Designing a minibinder against a Streptomyces MarR family regulator

The surface this binder covers is a largely hydrophobic stretch along the target's C-terminal helices, bordered by charged side chains and extending to a helix and a loop earlier in the chain. The target is a MarR family winged helix-turn-helix transcriptional regulator from Streptomyces, and the binder is a helical protein of 94 residues. Every structure and outcome here is computed, and none has been measured.

Target sequence: MDACTGELAELGLETKEFFVLAEVEALPYPAEIATALLLPRASVTVYVRNLVAKGVIRREIDDADLRRHRLVLTAEGTEARDRARAVLAAEYDRRLARITPRDRTELQRMLQEMLSPA

Starting binder sequence: SEAARRRTARRIVRLFRRIAGLPDDDEDSPNARRMQDILVRLSRARSPAERERLLEQLARELEKDPGGEFLAIDVLAAAGNPSPAKLFRKLLGQ

Backbone model:
């Protein structure tokens, strides 16, 4: 069982809800968040609905395109995002410590070599 | 070469498994072989739609292992999807 999941639950967030929440400031549109996170649009719709119900984001009509809703972090949402970032960073640091710093550098290099777009 | 891509994919999956806390010598497990196959196919993929589908498949395989959500973000960064990678680097203090 992932200890990070319990800590996020104490903040009222599932892991994928956090990833969505973390993108809102840079990508305030659900369709764009779905593309960036490689998540189905229907799933992002559910995560956004849950985040709105939790009071960490709100929807507003986009002045530039009245057919779209823009997502906005609330003050509570900014705080939750920042606290969740710290929890997730600590979890990932703990896991990365299972390989050496040289291995971490090599992993990054190998992923870039194999997966970079041409 | 195809052999070189396969060797690199094996090395990547070995490190993924170490990060998850899984044994090194189980590189022939069905899950490990699936991830290796997906990585090789990604290294050859030519269309954005094919890349997106393969990245989704890899993320689903990674999420089966402990902490695989974070590794999925590293994969997105390497695949040229900088928004999740930018967040991930911030989480790591990079």
């Amino acid at each position: 069982m992932d200890a990070c999941t319990g800590e996020l639950a104490e903040l009222g967030l599932e892991t994928k809800e956090f990833f969505v929440l973390a993108e809102v400031e840079a990508l305030p549109y659900p369709a764009e968040i779905a593309t960036a996170l490689l998540l189905p649009r229907a799933s992002v719709t559910v995560y956004v609905r849950n985040l709105v119900a939790k009071g960490v984001i709100r929807r507003e009509i986009d002045d530039a395109d009245l057919r779209r809703h823009r997502l906005v972090l609330t003050a509570e949402g900014t705080e939750a995002r920042d606290r969740a970032r710290a929890v997730l960073a600590a979890e990932y640091d703990r896991r990365l410590a299972r390989i050496t710093p040289r291995d971490r550098t090599e992993l990054q290099r190998m992923l870039q070599e194999m997966l970079s777009p041409a | 070469s195809e052999a070189a891509r396969r060797r690199t994919a094996r090395r990547i999956v070995r490190l993924f498994r170490r990060i998850a806390g899984l044994p090194d010598d189980d590189e022939d497990s069905p899950n490990a072989r699936r991830m290796q196959d997906i990585l090789v196919r990604l290294s050859r993929a030519r269309s954005p739609a094919e890349r997106e589908r393969l990245l989704e498949q890899l993320a689903r395989e990674l999420e089966k292992d402990p902490g695989g959500e974070f590794l999925a973000i590293d994969v997105l960064a390497a695949a040229g999807n900088p928004s999740p990678a930018k967040l991930f680097r911030k989480l790591l203090g990079q």

Each step makes one or more replacements in the baseline, the best design so far. Only a predicted gain is carried forward.

1. What happens when binder Ala79, on helix 4 and just grazing target Leu115 and Pro117, is changed to Arg? Predicted binding stays about level, and the baseline keeps Ala. The arginine only brushes target Leu38, while elsewhere binder Asp74 loses its hydrogen bond to target Tyr92. The long side chain seems to find room, but no acidic partner that could make use of its charge.

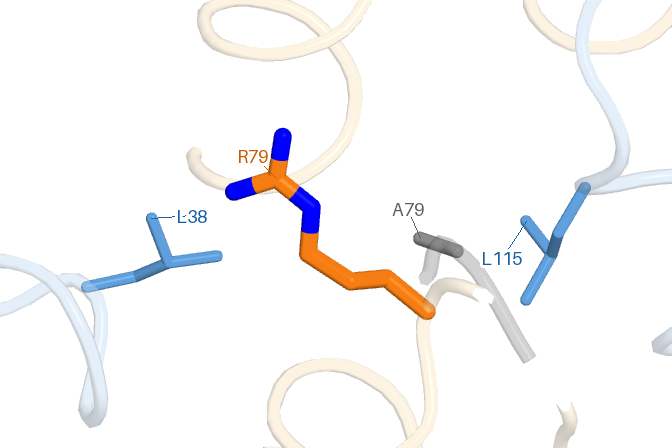
Binder Ala79 to Arg near target Leu38 and Leu115, with the old side chain gray, the new one orange and target residues blue. Dashes in these pictures mark polar contacts in a single prediction; the text follows the consensus of the predictions, so the two can differ.

2. Next door on helix 4, binder Ala78 rests against target Leu111 and Leu115. How does Ala78 to Thr fare? It makes little predicted difference and is set aside. Threonine keeps the contact with Leu111 and meets target Gln112 in place of Leu115, so a slightly bigger, more polar side chain appears to make an even trade.

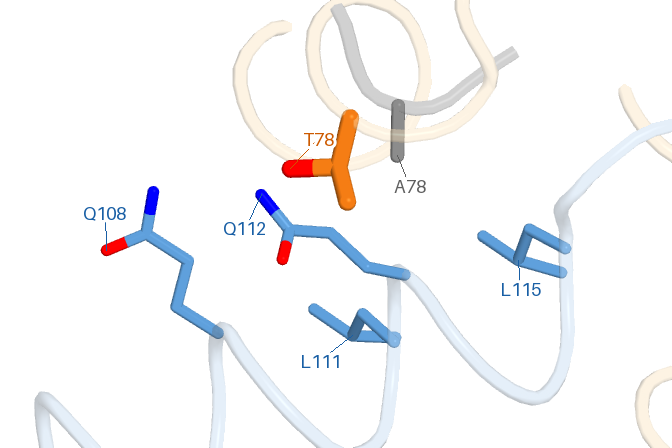
Binder Ala78 to Thr, with target Gln108, Leu111, Gln112 and Leu115.

3. On helix 1, binder Arg18 lies against target Ile99. Does Arg18 to Lys matter? The prediction hardly moves, so Arg stays. Lysine lies against the same isoleucine. Both side chains carry their charge at the end of a hydrocarbon stem, and that shared stem is probably what the contact uses.

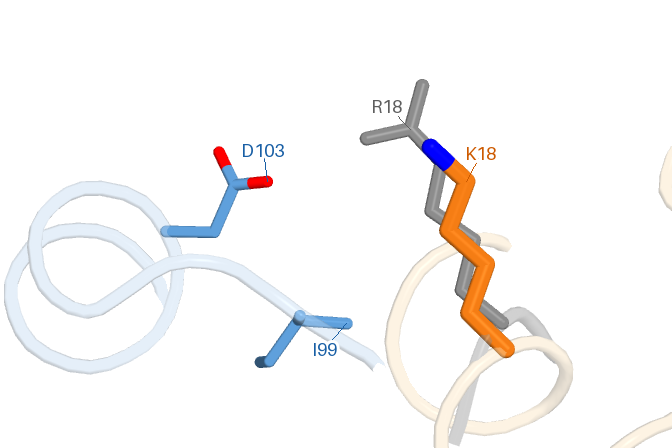
Binder Arg18 to Lys, with target Ile99 and Asp103.

4. Binder Gly21, in the loop after helix 1, scarcely reaches target Arg98. What comes of Gly21 to Glu? Neither a predicted gain nor a loss results, and the baseline stands. The glutamate forms a salt bridge with target Arg94 and leans on Arg98. Charged groups must shed some water to pair up, and that cost may cancel the benefit here.

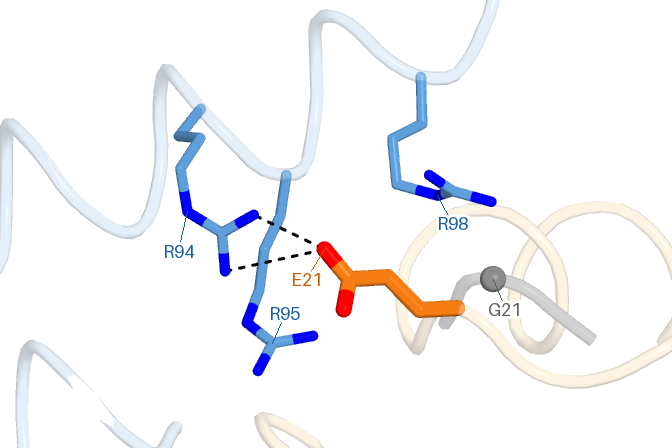
Binder Gly21 to Glu, with target Arg94, Arg95 and Arg98.

5. What should we expect from Leu76 to Pro, on binder helix 4, where the leucine touches target Leu38? The design is predicted to do about as well as before, and Leu is retained. Proline still touches Leu38, although the hydrogen bond from binder Asp74 to target Tyr92 disappears. Proline often disrupts helices, but in this model its ring apparently supplies enough nonpolar surface to stand in for leucine.

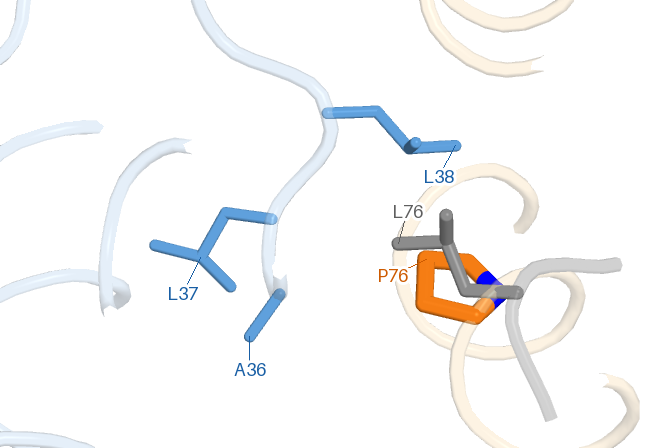
Binder Leu76 to Pro, with target Ala36, Leu37 and Leu38.

6. On helix 5, binder Leu91 sits against target Arg85. Which way does Leu91 to Ser take the design? It brings a predicted gain, and Ser91 enters the baseline. The serine contacts target Tyr92 and hydrogen-bonds to target Asp93, while binder Ala20 picks up a backbone hydrogen bond with target Arg98. A small hydroxyl group likely suits this polar edge better than a bulky hydrocarbon, and may let the binder settle differently.

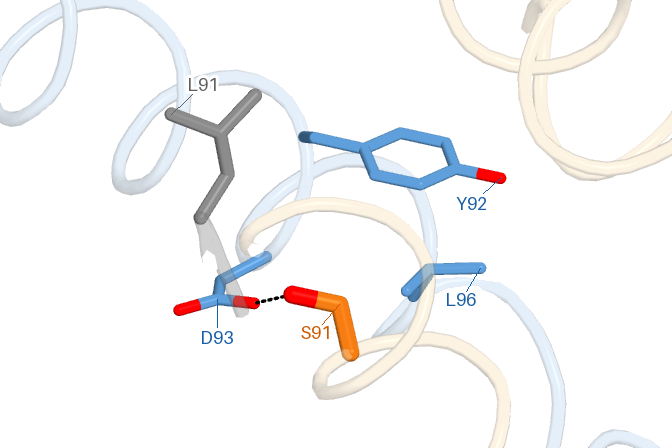
Binder Leu91 to Ser, with the old binder overlaid on the new pose beside target Tyr92, Asp93 and Leu96.

7. Binder Glu63, on helix 3, forms a salt bridge with target Lys16, and binder Pro66, in the following loop, grazes target Arg95. What do Glu63 to Pro and Pro66 to Ser do together? The result is a predicted loss, and neither is kept. Pro63 has no stable contact with the target, while Ser66 makes a backbone hydrogen bond with Arg95. Binder Ile12 also parts from target Met114. Proline may unsettle helix 3 while offering nothing in place of the salt bridge, but the effects of the two replacements cannot be separated.

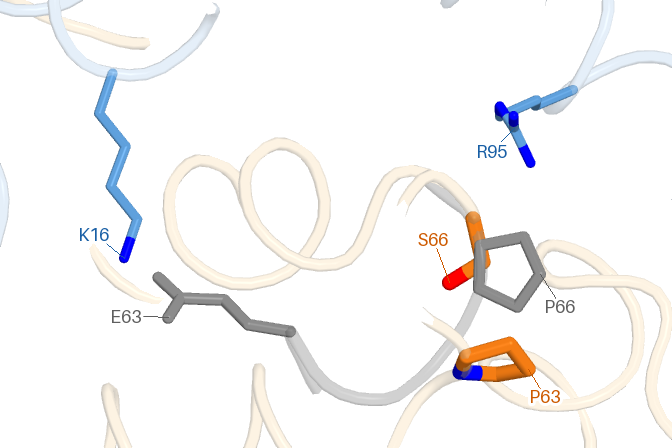
Binder Glu63 to Pro and Pro66 to Ser, with target Lys16 and Arg95.

8. Binder Arg51, on helix 3, hydrogen-bonds to the backbone of target Leu115 and touches Pro117. Binder Phe70, on helix 4, nestles among target Leu88, Glu91 and Tyr92. What follows from Arg51 to Lys with Phe70 to Glu? A predicted loss follows, leaving the baseline as it was. Lys51 bonds to the target backbone at Leu115 and Ser116. Glu70 keeps Tyr92 and forms a salt bridge with target Arg95, but leaves Leu88 and Glu91. Trading an aromatic ring for a charge is the likelier cause, though neither replacement is tested alone.

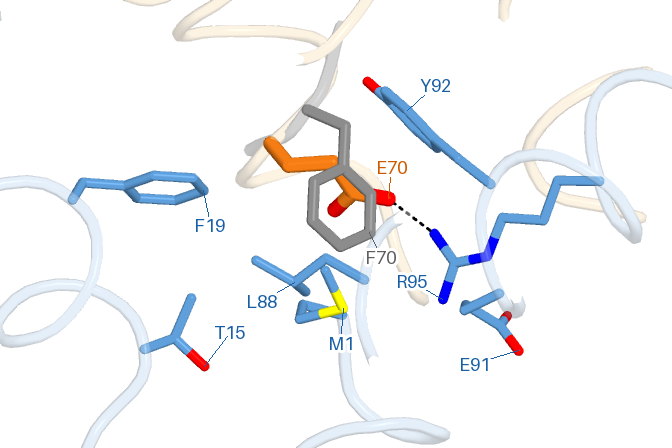
Binder Phe70 to Glu, with target residues including Leu88, Glu91, Tyr92 and Arg95.

9. How does the design respond when binder Leu76, on helix 4 against target Leu38, is changed to Arg? It suffers a predicted loss, so Leu remains. The arginine still touches Leu38 but lies near the positive charge of target Lys16. The binder shifts on the target, and binder Glu69 loses contact with target Phe19. Repulsion between the like charges is a plausible reason in this pose.

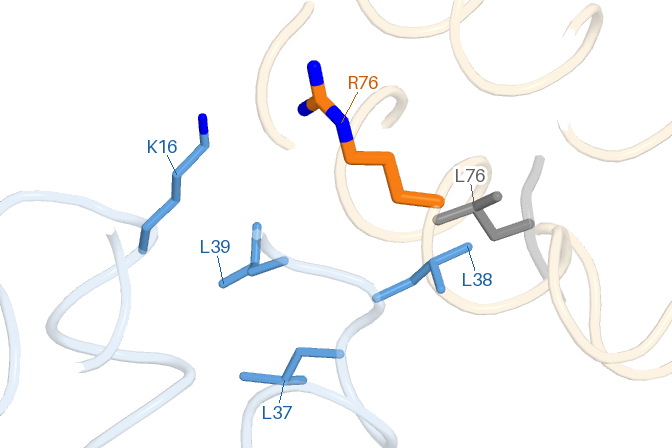
Binder Leu76 to Arg, with the old binder overlaid on the new pose beside target Lys16, Leu37, Leu38 and Leu39.

10. Binder Glu63 on helix 3 pairs with target Lys16, and binder Asp74 on helix 4 touches and hydrogen-bonds to target Tyr92. What about Glu63 to Arg together with Asp74 to Thr? The pair yields a predicted gain, and both join the baseline. Arg63 hydrogen-bonds to the backbone of target Leu37 and Leu38 and lies along Leu39, while Thr74 preserves the bond to Tyr92. Arginine's reach and hydrogen-bond donors suit exposed backbone carbonyls, and neutral threonine may be easier to bury than aspartate. Either or both could be responsible.

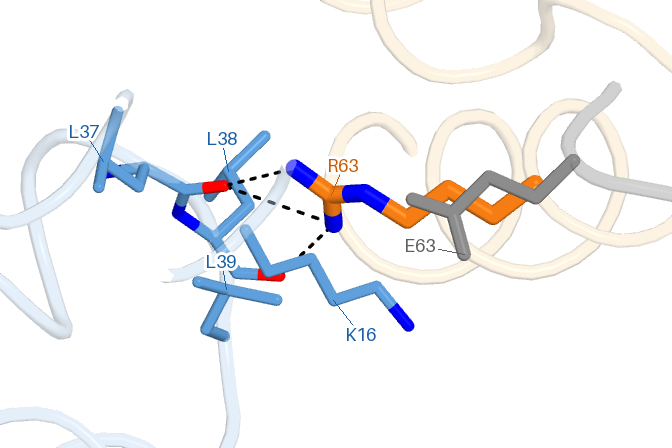
Binder Glu63 to Arg, with target Lys16, Leu37, Leu38 and Leu39.

11. With binder Arg63 now engaging target Leu37, Leu38 and Leu39, what does Arg63 to Tyr do? Predicted binding is essentially unchanged, and Arg stays. Tyrosine hydrogen-bonds to the Leu37 backbone and rests against target Lys16 and Leu39, while binder Glu69 gains a salt bridge with Lys16. Reach and a hydrogen-bond donor may therefore matter more at this position than positive charge.

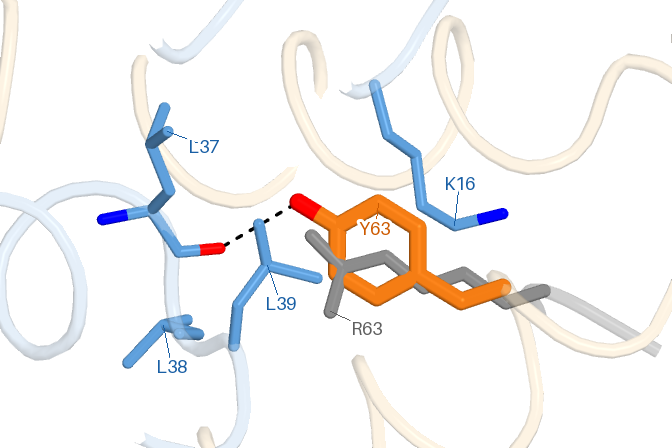
Binder Arg63 to Tyr, with target Lys16, Leu37, Leu38 and Leu39.

12. On helix 1, binder Phe16 presses against target Leu107 and Leu111. How does Phe16 to Met compare? The two come out about even in the prediction, and Phe is kept. Methionine holds on to Leu107 but not Leu111. A flexible hydrophobic side chain seems adequate, perhaps because binder Ile12 also covers these leucines.

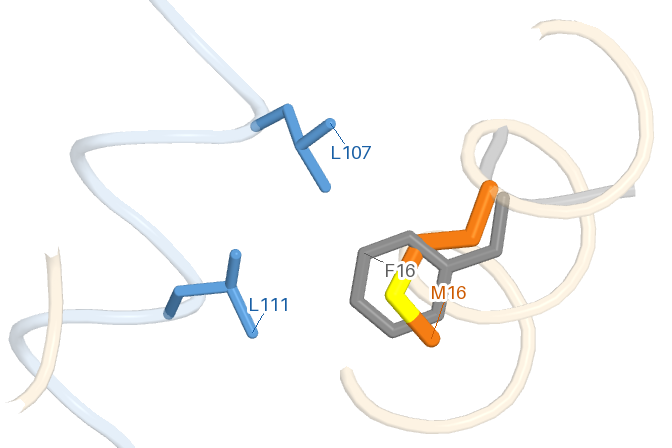
Binder Phe16 to Met, with target Leu107 and Leu111.

13. Binder Arg11, also on helix 1, touches target Met110 and sits close to the like charge of target Arg109. What is the effect of Arg11 to Ser? No clear change is predicted, and the baseline holds. Serine still touches Met110 and removes the close approach of positive charges. Any relief may be offset by the smaller side chain, or water may already screen the repulsion.

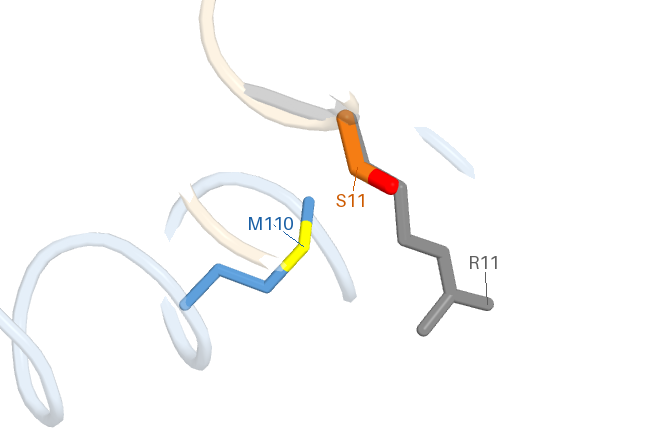
Binder Arg11 to Ser, with target Met110.

14. Binder Leu76 on helix 4 still rests on target Leu38. What does Leu76 to Arg do in the present baseline? This time it gives a predicted gain and is carried forward. Arg76 hydrogen-bonds to the backbone of target Thr35 and lies against Ala36 and Leu38, while target Lys16 pairs with binder Glu69. The only sequence differences from step 9 are binder Arg63 and Thr74, which presumably let the arginine settle away from Lys16. The worth of a replacement can depend on the residues around it.

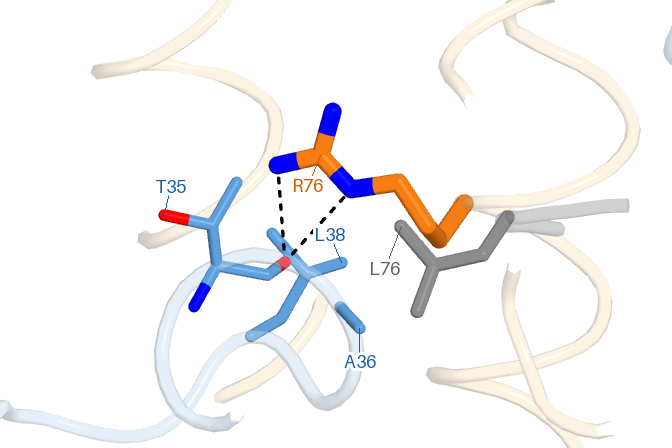
Binder Leu76 to Arg, with target Thr35, Ala36 and Leu38.

15. Binder Phe88, on helix 5, contacts target Phe19, Leu88 and Tyr92, and the binder's terminal Gln94 skims target Gln108. Where do Phe88 to Pro and Gln94 to Val leave the design? They leave it roughly where it was in predicted binding, and neither is adopted. Neither new residue keeps a stable contact with the target. The contacts do not explain why losing such a well-placed ring costs so little.

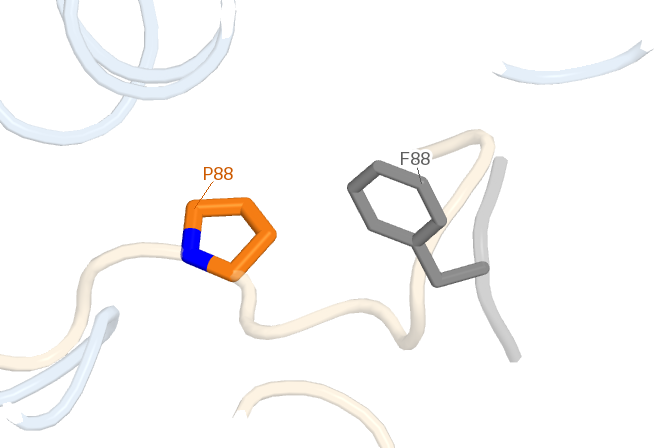
Binder Phe88 to Pro, with the old binder overlaid on the new pose and no target residue near enough to draw.

16. Binder Ala79 on helix 4 makes only glancing contact with target Leu115 and Pro117. What happens with Ala79 to Phe? A large predicted loss results, and Ala stays. The ring itself only skims those same residues, but binder Thr74 loses its hydrogen bond to target Tyr92, and binder Phe88 leaves target Phe19 and Leu88. Similar contacts vanish harmlessly in other steps, so they do not fully explain the outcome. A rigid ring may disturb the packing where flexible arginine, tolerated on an earlier baseline, can bend away.

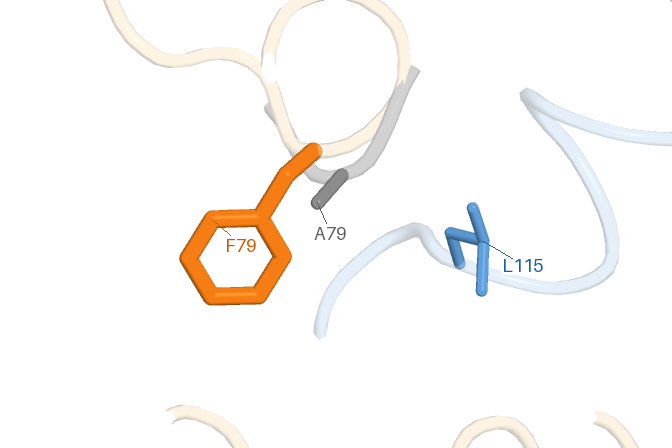
Binder Ala79 to Phe, with target Leu115.

The best design is the baseline from step 14, carrying Glu63 to Arg, Asp74 to Thr, Leu76 to Arg and Leu91 to Ser. It shows a large predicted gain over the start, and its interface is modelled with confidence.

Final binder sequence: SEAARRRTARRIVRLFRRIAGLPDDDEDSPNARRMQDILVRLSRARSPAERERLLEQLARELRKDPGGEFLAITVRAAAGNPSPAKLFRKSLGQ

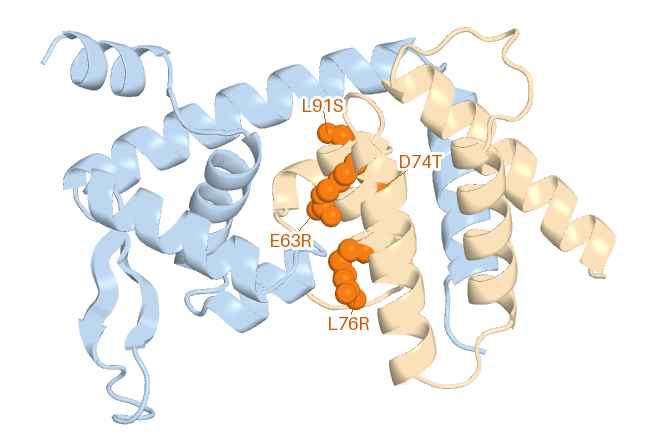
The whole final complex, with the target pale blue, the binder pale orange and the side chains that differ from the start as orange spheres.

What, then, does this target want from a binder? The predictions favor a hydrophobic center with hydrogen bonds around its edge. Binder Ile12, Leu15, Phe16, Leu42 and Ala78 cover the target's last helix around Leu107, Leu111 and Leu115, with methionine also acceptable at position 16. Binder Phe70 and Ile73 cover the patch formed by target Phe19, Leu88 and Tyr92. Binder Phe88 lies there too, though it appears dispensable.

Around that center, the predictions favor a small hydroxyl side chain at binder position 91, facing target Asp93, and long hydrogen-bond donors reaching the target backbone from Thr35 to Leu38. That means Arg or Tyr at binder position 63, tested only alongside Thr74 facing target Tyr92, and Arg at position 76 once Arg63 and Thr74 are present.

They disfavor phenylalanine at binder position 79 most strongly, and also Arg76 when it lands beside target Lys16. Proline at 63 and glutamate at 70 are suspect, although each is seen only with another replacement. An added salt bridge is not in itself enough for a predicted gain on this surface.